User: The target is a polymerase nucleotidyl transferase domain-containing protein from the Parcubacteria group.

Target sequence: MIKYTKKFPKHVALSLKEREGLNYFAARLKGDLDNSLIEVKLYGSRARGDARPNSDIDVLVVLKKDSERKKMAVYDRSVETLRKYGVLLSEHIMNEKQYLYEKKLPSLFLQFVEREGISLL

Starting minibinder: MSEREEREEEERERALFRIRKLAEYAIELLDEYEKADDEEKRREVRKKLYEVRNLIKFLRREGDKDDVSPEVEEALETLEELLEEIDEILQ

Predicted complex (target, then binder):
């Protein structure tokens, strides 16, 4: 059994099982994708700490290149996380070039992700 | 297609995939329950079905608040049909 113990800030709205599922997801992606995996970041109400029960667990995944094979690897681990931990993720996948470009823009989405998000790597 | 329309389509696709993941898991759990041959296994599956029930209810409520596409609405209706089967087990 793989054991991952990313320490989350106390304000995050995650149960123990949800934290374990997120750590599992990030670690398995790192194993699958290695250097192609640029970032895995929890964002949204769970990261802010104002989530309602069962609200979405939003995760940004940034890939060096987002080929279909690599996107399928992310999706496969997301499904595995649901089956193993009962944790339903809402994953958003970007490639690194798009991610870096959009960080420079006044995009509301990435401004919130960068301000409030919690890296799982 | 405008940038707004592209973002809406991406959000729709993510919503549909999330619903599909949950529906497939629910179907697998219902099958496990039917095939279970001891009470401890049934209890374990029932516990997971309870968690799935709560997730389905949440996705339905969020879909009611938003102007979801007809495709997403249809997928949510399929989840609600599974909810009825789950409720029969959890009653």
């Amino acid at each position: 059994m793989i054991k991952y113990t990313k320490k989350f800030p106390k304000h995050v709205a995650l149960s123990l099982k949800e934290r374990e599922g997120l750590n599992y997801f990030a670690a398995r992606l790192k194993g699958d994708l290695d250097n192609s995996l640029i970032e895995v970041k929890l964002y949204g109400s769970r990261a802010r700490g104002d989530a309602r029960p069962n609200s979405d667990i939003d995760v940004l995944v940034v890939l060096k290149k987002d080929s279909e094979r690599k996107k399928m690897a992310v999706y496969d681990r997301s499904v595995e996380t649901l089956r193993k931990y009962g944790v339903l993720l809402s994953e958003h996948i970007m490639n690194e070039k798009q991610y870096l470009y959009e960080k420079k823009l006044p995009s509301l989405f990435l401004q919130f992700v960068e301000r409030e998000g919690i890296s799982l790597l | 297609m405008s940038e707004r329309e592209e973002r809406e389509e991406e959000e729709r696709e993510r919503a549909l995939f999330r619903i599909r993941k949950l529906a497939e898991y629910a179907i697998e759990l219902l099958d496990e329950y039917e095939k279970a041959d001891d009470e401890e296994k049934r209890r374990e599956v029932r516990k997971k079905l309870y968690e799935v029930r709560n997730l389905i209810k949440f996705l339905r409520r969020e879909g009611d608040k938003d102007d979801v596409s007809p495709e997403v609405e249809e997928a949510l209706e399929t989840l609600e049909e599974l909810l009825e089967e789950i409720d029969e087990i959890l009653q």

All structures and binding effects discussed here are computed rather than measured.

Is the binder's L55P mutant predicted to bind the target more strongly than the starting design?

Model: No, it is predicted to bind more weakly. L55, in the binder's second helix, grazes the target's N54, G86 and L88, while proline grazes only L88. Contacts appear elsewhere, including binder F58 against target D56, but proline lacks the backbone NH a helix needs, and that cost probably outweighs them. The starting design remains the reference.

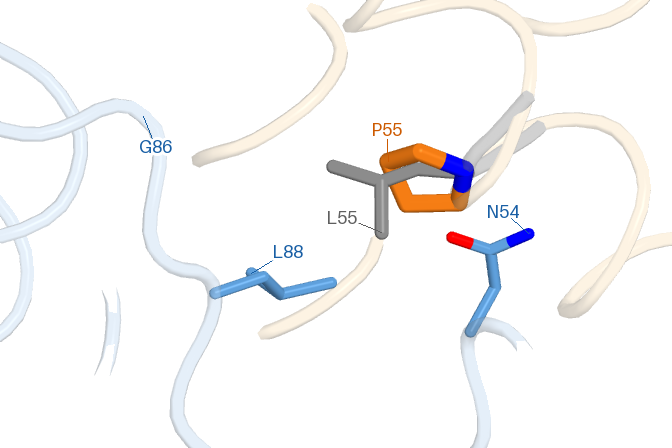
L55P near target N54, G86 and L88, with the old side chain in gray, the new one in orange and target residues in blue. Dashes in these pictures mark polar contacts in a single prediction; only those that persist from model to model count as bonds in the text.

User: Can E28P+K65V out-bind the reference?

Model: No, it is predicted to fall far short. E28, in the first helix, forms a salt bridge with target R83, while K65, in the second, sits near the like-charged target R52. The mutant has no reliable modelled placement. Losing the bridge and putting proline in a helix could outweigh any relief from repulsion, though the mutations cannot be judged separately.

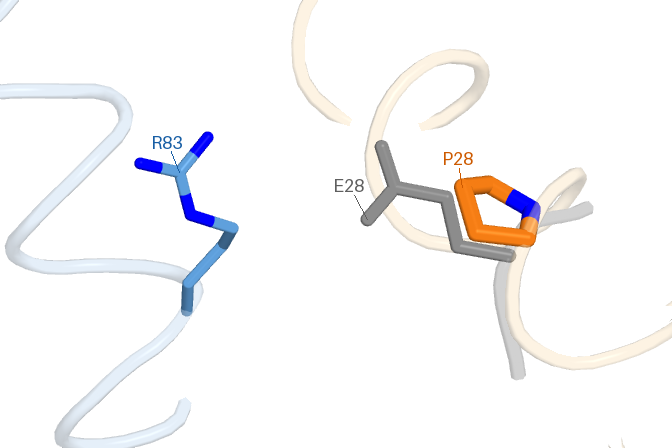
E28P beside target R83.

User: Is Y25F+E28K an improvement for binding the target?

Model: No, it is a large predicted step backward, with no dependable bound structure. Y25, in the first helix, rests against the target's L82 and R83. Phenylalanine keeps the ring but drops the hydroxyl, and lysine puts a positive charge where E28 paired with R83. Repulsion is a plausible cause, but either mutation may contribute.

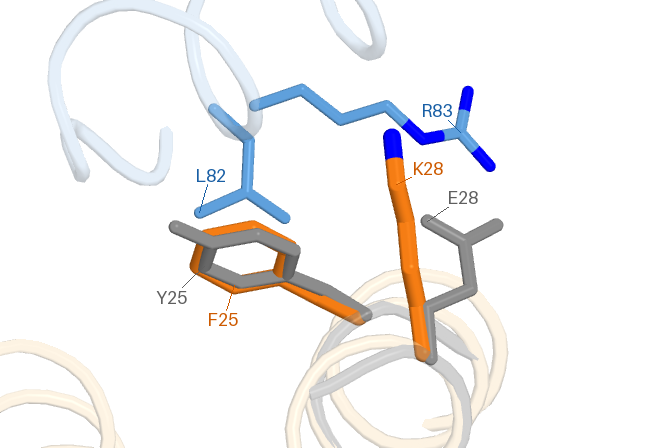
Y25F+E28K laid onto the earlier design's pose, with target L82 and R83.

User: Does E6R+E24G leave binding unchanged?

Model: No, predicted binding goes up, and this mutant becomes the reference. Both positions lie in the first helix, and neither touches the target consistently before or after, so contacts do not explain the gain. The binder becomes less negative, which might matter, but neither mutation can be credited alone.

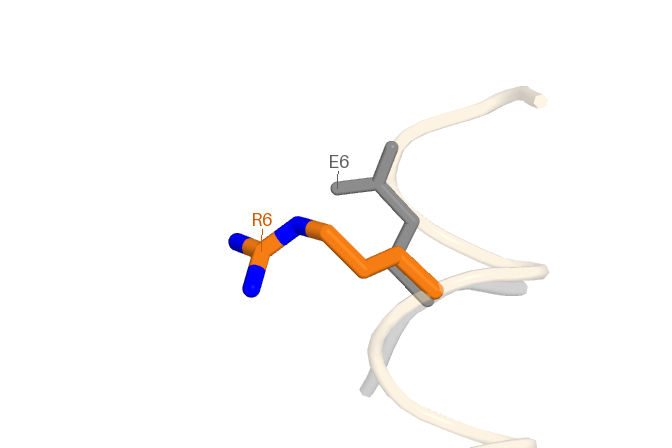
E6R, with no target residue close enough to be drawn.

User: Should I expect R14Q to boost binding?

Model: No, expect a decline from the new reference. R14, in the first helix, lies against target H92. Glutamine keeps that contact and adds a hydrogen bond to H92, so the contacts alone do not account for the loss. Arginine's length or charge may be worth more here than the added bond.

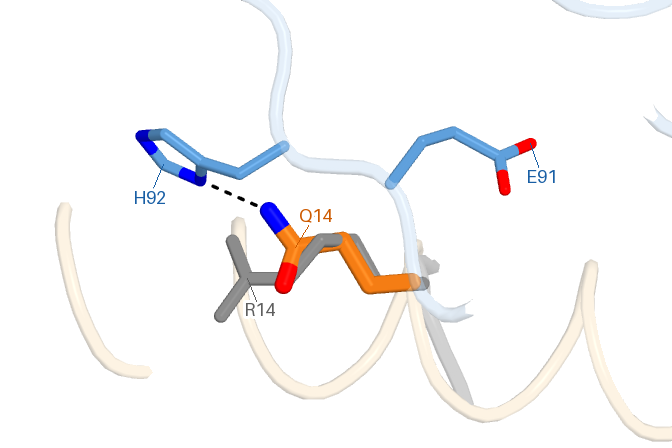
R14Q with target E91 and H92.

User: Is R14L+E28L predicted to bind more strongly?

Model: No, it is predicted to bind far more weakly, and its position on the target is uncertain. Leucines replace both the arginine against target H92 and the glutamate paired with target R83, and leucine cannot form a salt bridge. Every mutant lacking E28 has fared very poorly, which suggests the bridge matters, although each carries another mutation too.

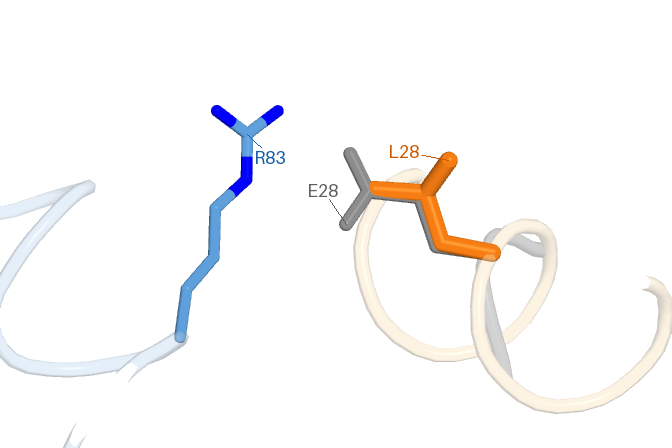
E28L laid onto the earlier design's pose, with target R83.

User: Can Y25T+L55H out-bind the reference?

Model: No, the prediction puts it far behind. Threonine still touches the target's L82 and R83 and adds a hydrogen bond to R83. Histidine turns L55's glancing contacts into a hydrogen bond to the backbone of target G86 and packing against target L88, which binder L22 now meets too. These gains may fail to repay the loss of tyrosine's broad ring or the cost of partly burying polar groups.

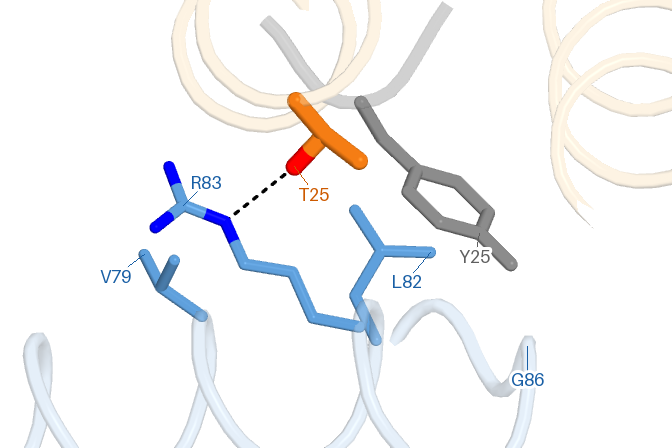
Y25T with target V79, L82, R83 and G86.

User: Is R18W+L59I an improvement on the reference?

Model: No, it is a big step backward in the predictions, with no trustworthy bound arrangement. R18, in the first helix, forms a salt bridge with target D56, hydrogen-bonds to target S90 and lies against L88 and S90. L59, in the second helix, only brushes D56 and L88. Tryptophan may be too bulky for this partly polar site, and isoleucine's branching could also disturb the helix.

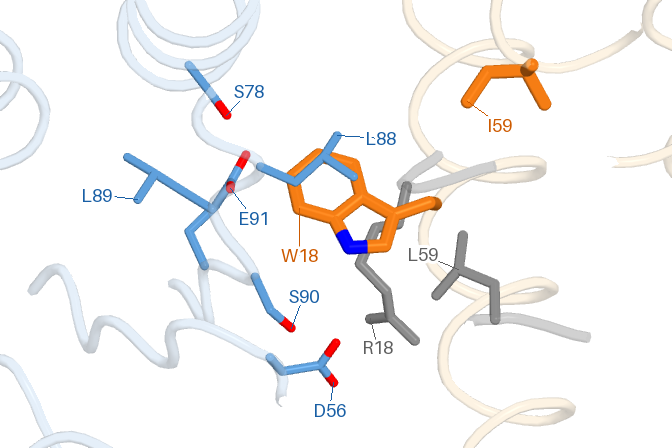
R18W+L59I with target D56, L88, L89 and S90.

User: Does F17Y+F58W leave binding unchanged?

Model: No, predicted binding goes down. F17, in the first helix, sits against the target's Y75 and E91, while tyrosine keeps only Y75. At position 58, tryptophan retains phenylalanine's contacts with the target's N54 and S55 and adds a hydrogen bond to D56. The lost E91 contact is a possible cause, but this pair alone cannot establish that.

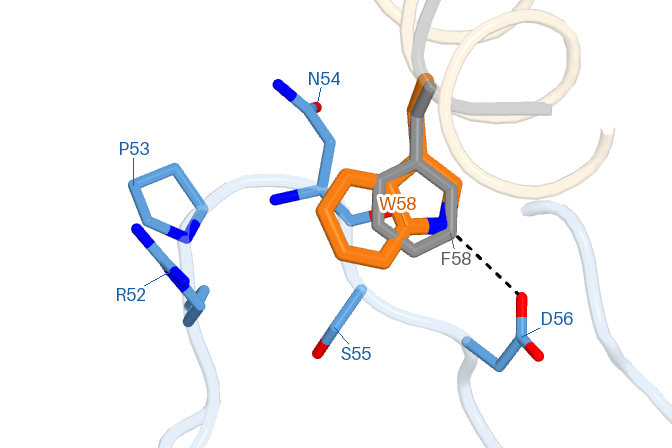
F58W with the target's N54, S55 and D56.

User: Should I expect F17Y alone to boost binding?

Model: No, expect a steep decline. Tyrosine touches target Y75 and hydrogen-bonds to its backbone, but again loses target E91, and binder K21 stops packing against target S78. The hydroxyl may push the ring out of its preferred seat. Since the previous mutant loses less, F58W seems to offset part of the damage, though it is not tested alone.

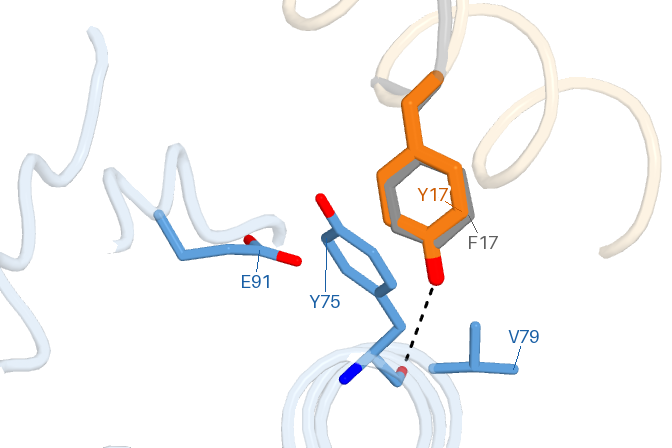
F17Y with target Y75, V79 and E91.

User: Is F17Y+E51D predicted to bind more strongly than the reference?

Model: No, its predicted binding is much weaker. Tyrosine once more keeps target Y75 and loses E91. In the second helix, the shorter aspartate preserves E51's salt bridge with target K17. F17Y alone is enough for a large loss, so this says little about E51D except that it offers no rescue.

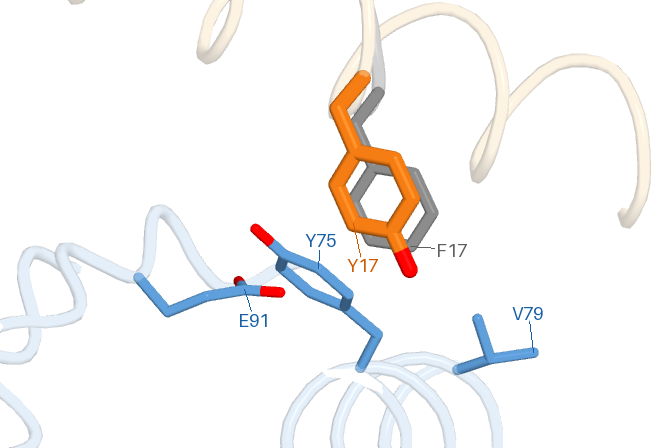
F17Y with target Y75, V79 and E91.

User: Can E51L out-bind the reference?

Model: No, it is predicted to fall short. Leucine gives up the salt bridge with target K17 and settles against target G86, while binder Y25 gains a hydrogen bond to the backbone of target R83. The charge pair is apparently worth more than these replacements.

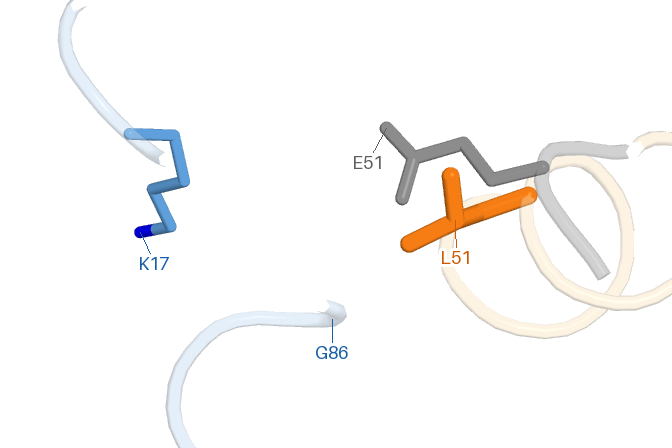
E51L with target K17 and G86.

User: Is R18D+L55M an improvement?

Model: No, it is a predicted step backward. Aspartate keeps the hydrogen bond and packing with target S90, but loses L88 and trades the D56 salt bridge for a negative charge near the target's acidic D56 and E91. Methionine only skims target G86 and L88, much as leucine does. Repulsion is the likelier cause, though L55M is not isolated.

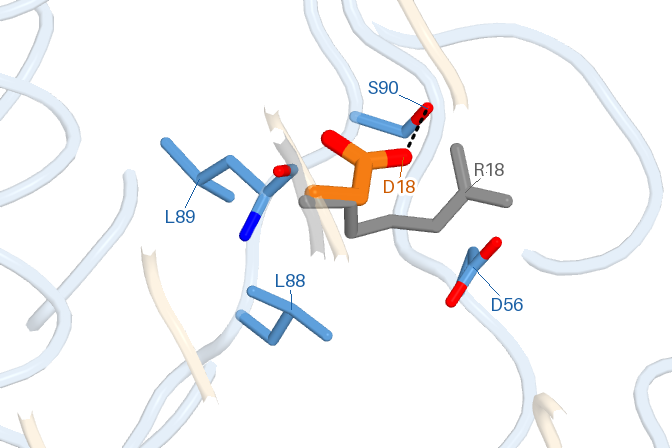
R18D with target D56, L88, L89 and S90.

User: Does R18H leave binding unchanged?

Model: No, predicted binding goes up, and this mutant becomes the reference. Histidine replaces the salt bridge to target D56 with a hydrogen bond, stays against L88 and S90, and hydrogen-bonds to the backbone of target L89 instead of to S90. Binder L22 also comes to rest on L88. The site seems not to need a salt bridge: a compact polar ring may fit well without tryptophan's bulk or aspartate's negative charge.

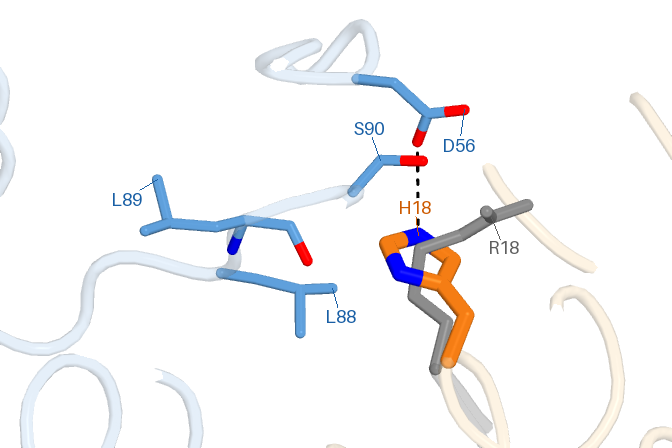
R18H with target D56, L88, L89 and S90.

User: Should I expect A36T to boost binding?

Model: No, expect essentially no change. Position 36 lies in a binder loop, where neither alanine nor threonine makes lasting contact with the target. The mutation is not carried forward.

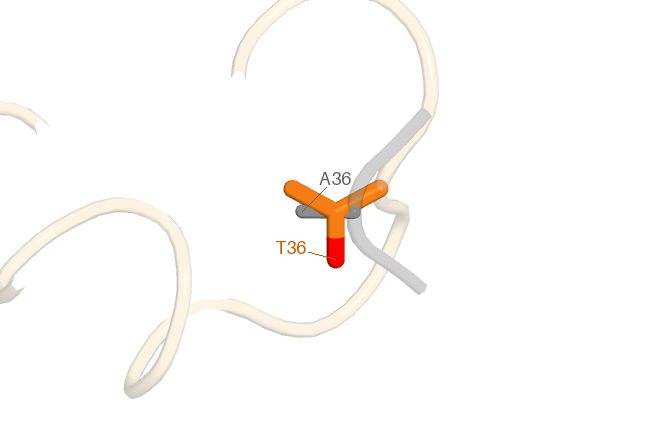
A36T, with no target residue close enough to be drawn.

User: Is Y25I predicted to bind more strongly than the reference?

Model: No, it is predicted to bind far more weakly and has no convincing placement on the target. Y25 now spans the target's L82, R83 and G86, a surface that the shorter, branched isoleucine probably cannot cover. This agrees with the threonine mutant. The phenylalanine mutant also fares badly, but it includes E28K, so the hydroxyl's role remains open.

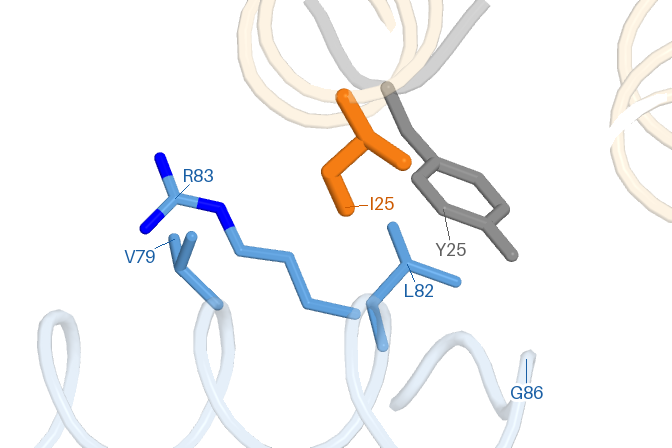
Y25I with target V79, L82, R83 and G86.

User: Which design comes out best, and what does this target want from a binder?

Model: The best is E6R+E24G+R18H, with a confidently modelled interface and far better predicted binding than the start.

Final sequence: MSERERREEEERERALFHIRKLAGYAIELLDEYEKADDEEKRREVRKKLYEVRNLIKFLRREGDKDDVSPEVEEALETLEELLEEIDEILQ

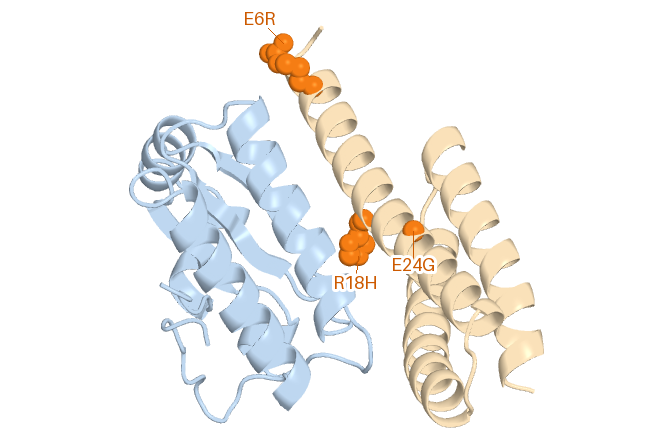
The final complex, with the target in pale blue, the binder in pale orange and side chains that differ from the start as orange spheres.

The predictions favor an interface carried mainly by the binder's first helix: arginine at 14 against target H92, phenylalanine at 17 against Y75 and E91, histidine at 18 bonding to D56 and the L89 backbone, and tyrosine at 25 across L82, R83 and G86. Binder K21, never mutated, pairs with target E91 and hydrogen-bonds to S78 and L89, while binder L22 meets target L88.

They also favor acids facing the target's basic residues, E51 for K17 and, less certainly, E28 for R83. In the second helix, L55 and an aromatic ring at 58 lie against the target loop around N54. E6R+E24G is favored as a pair, for reasons the contacts leave unexplained.

The predictions argue against helix prolines, tyrosine at 17, small or branched side chains at 25, and probably an acid or a very bulky ring at 18. A new hydrogen bond is not enough to justify a mutation, since several mutants gain one and still lose predicted binding.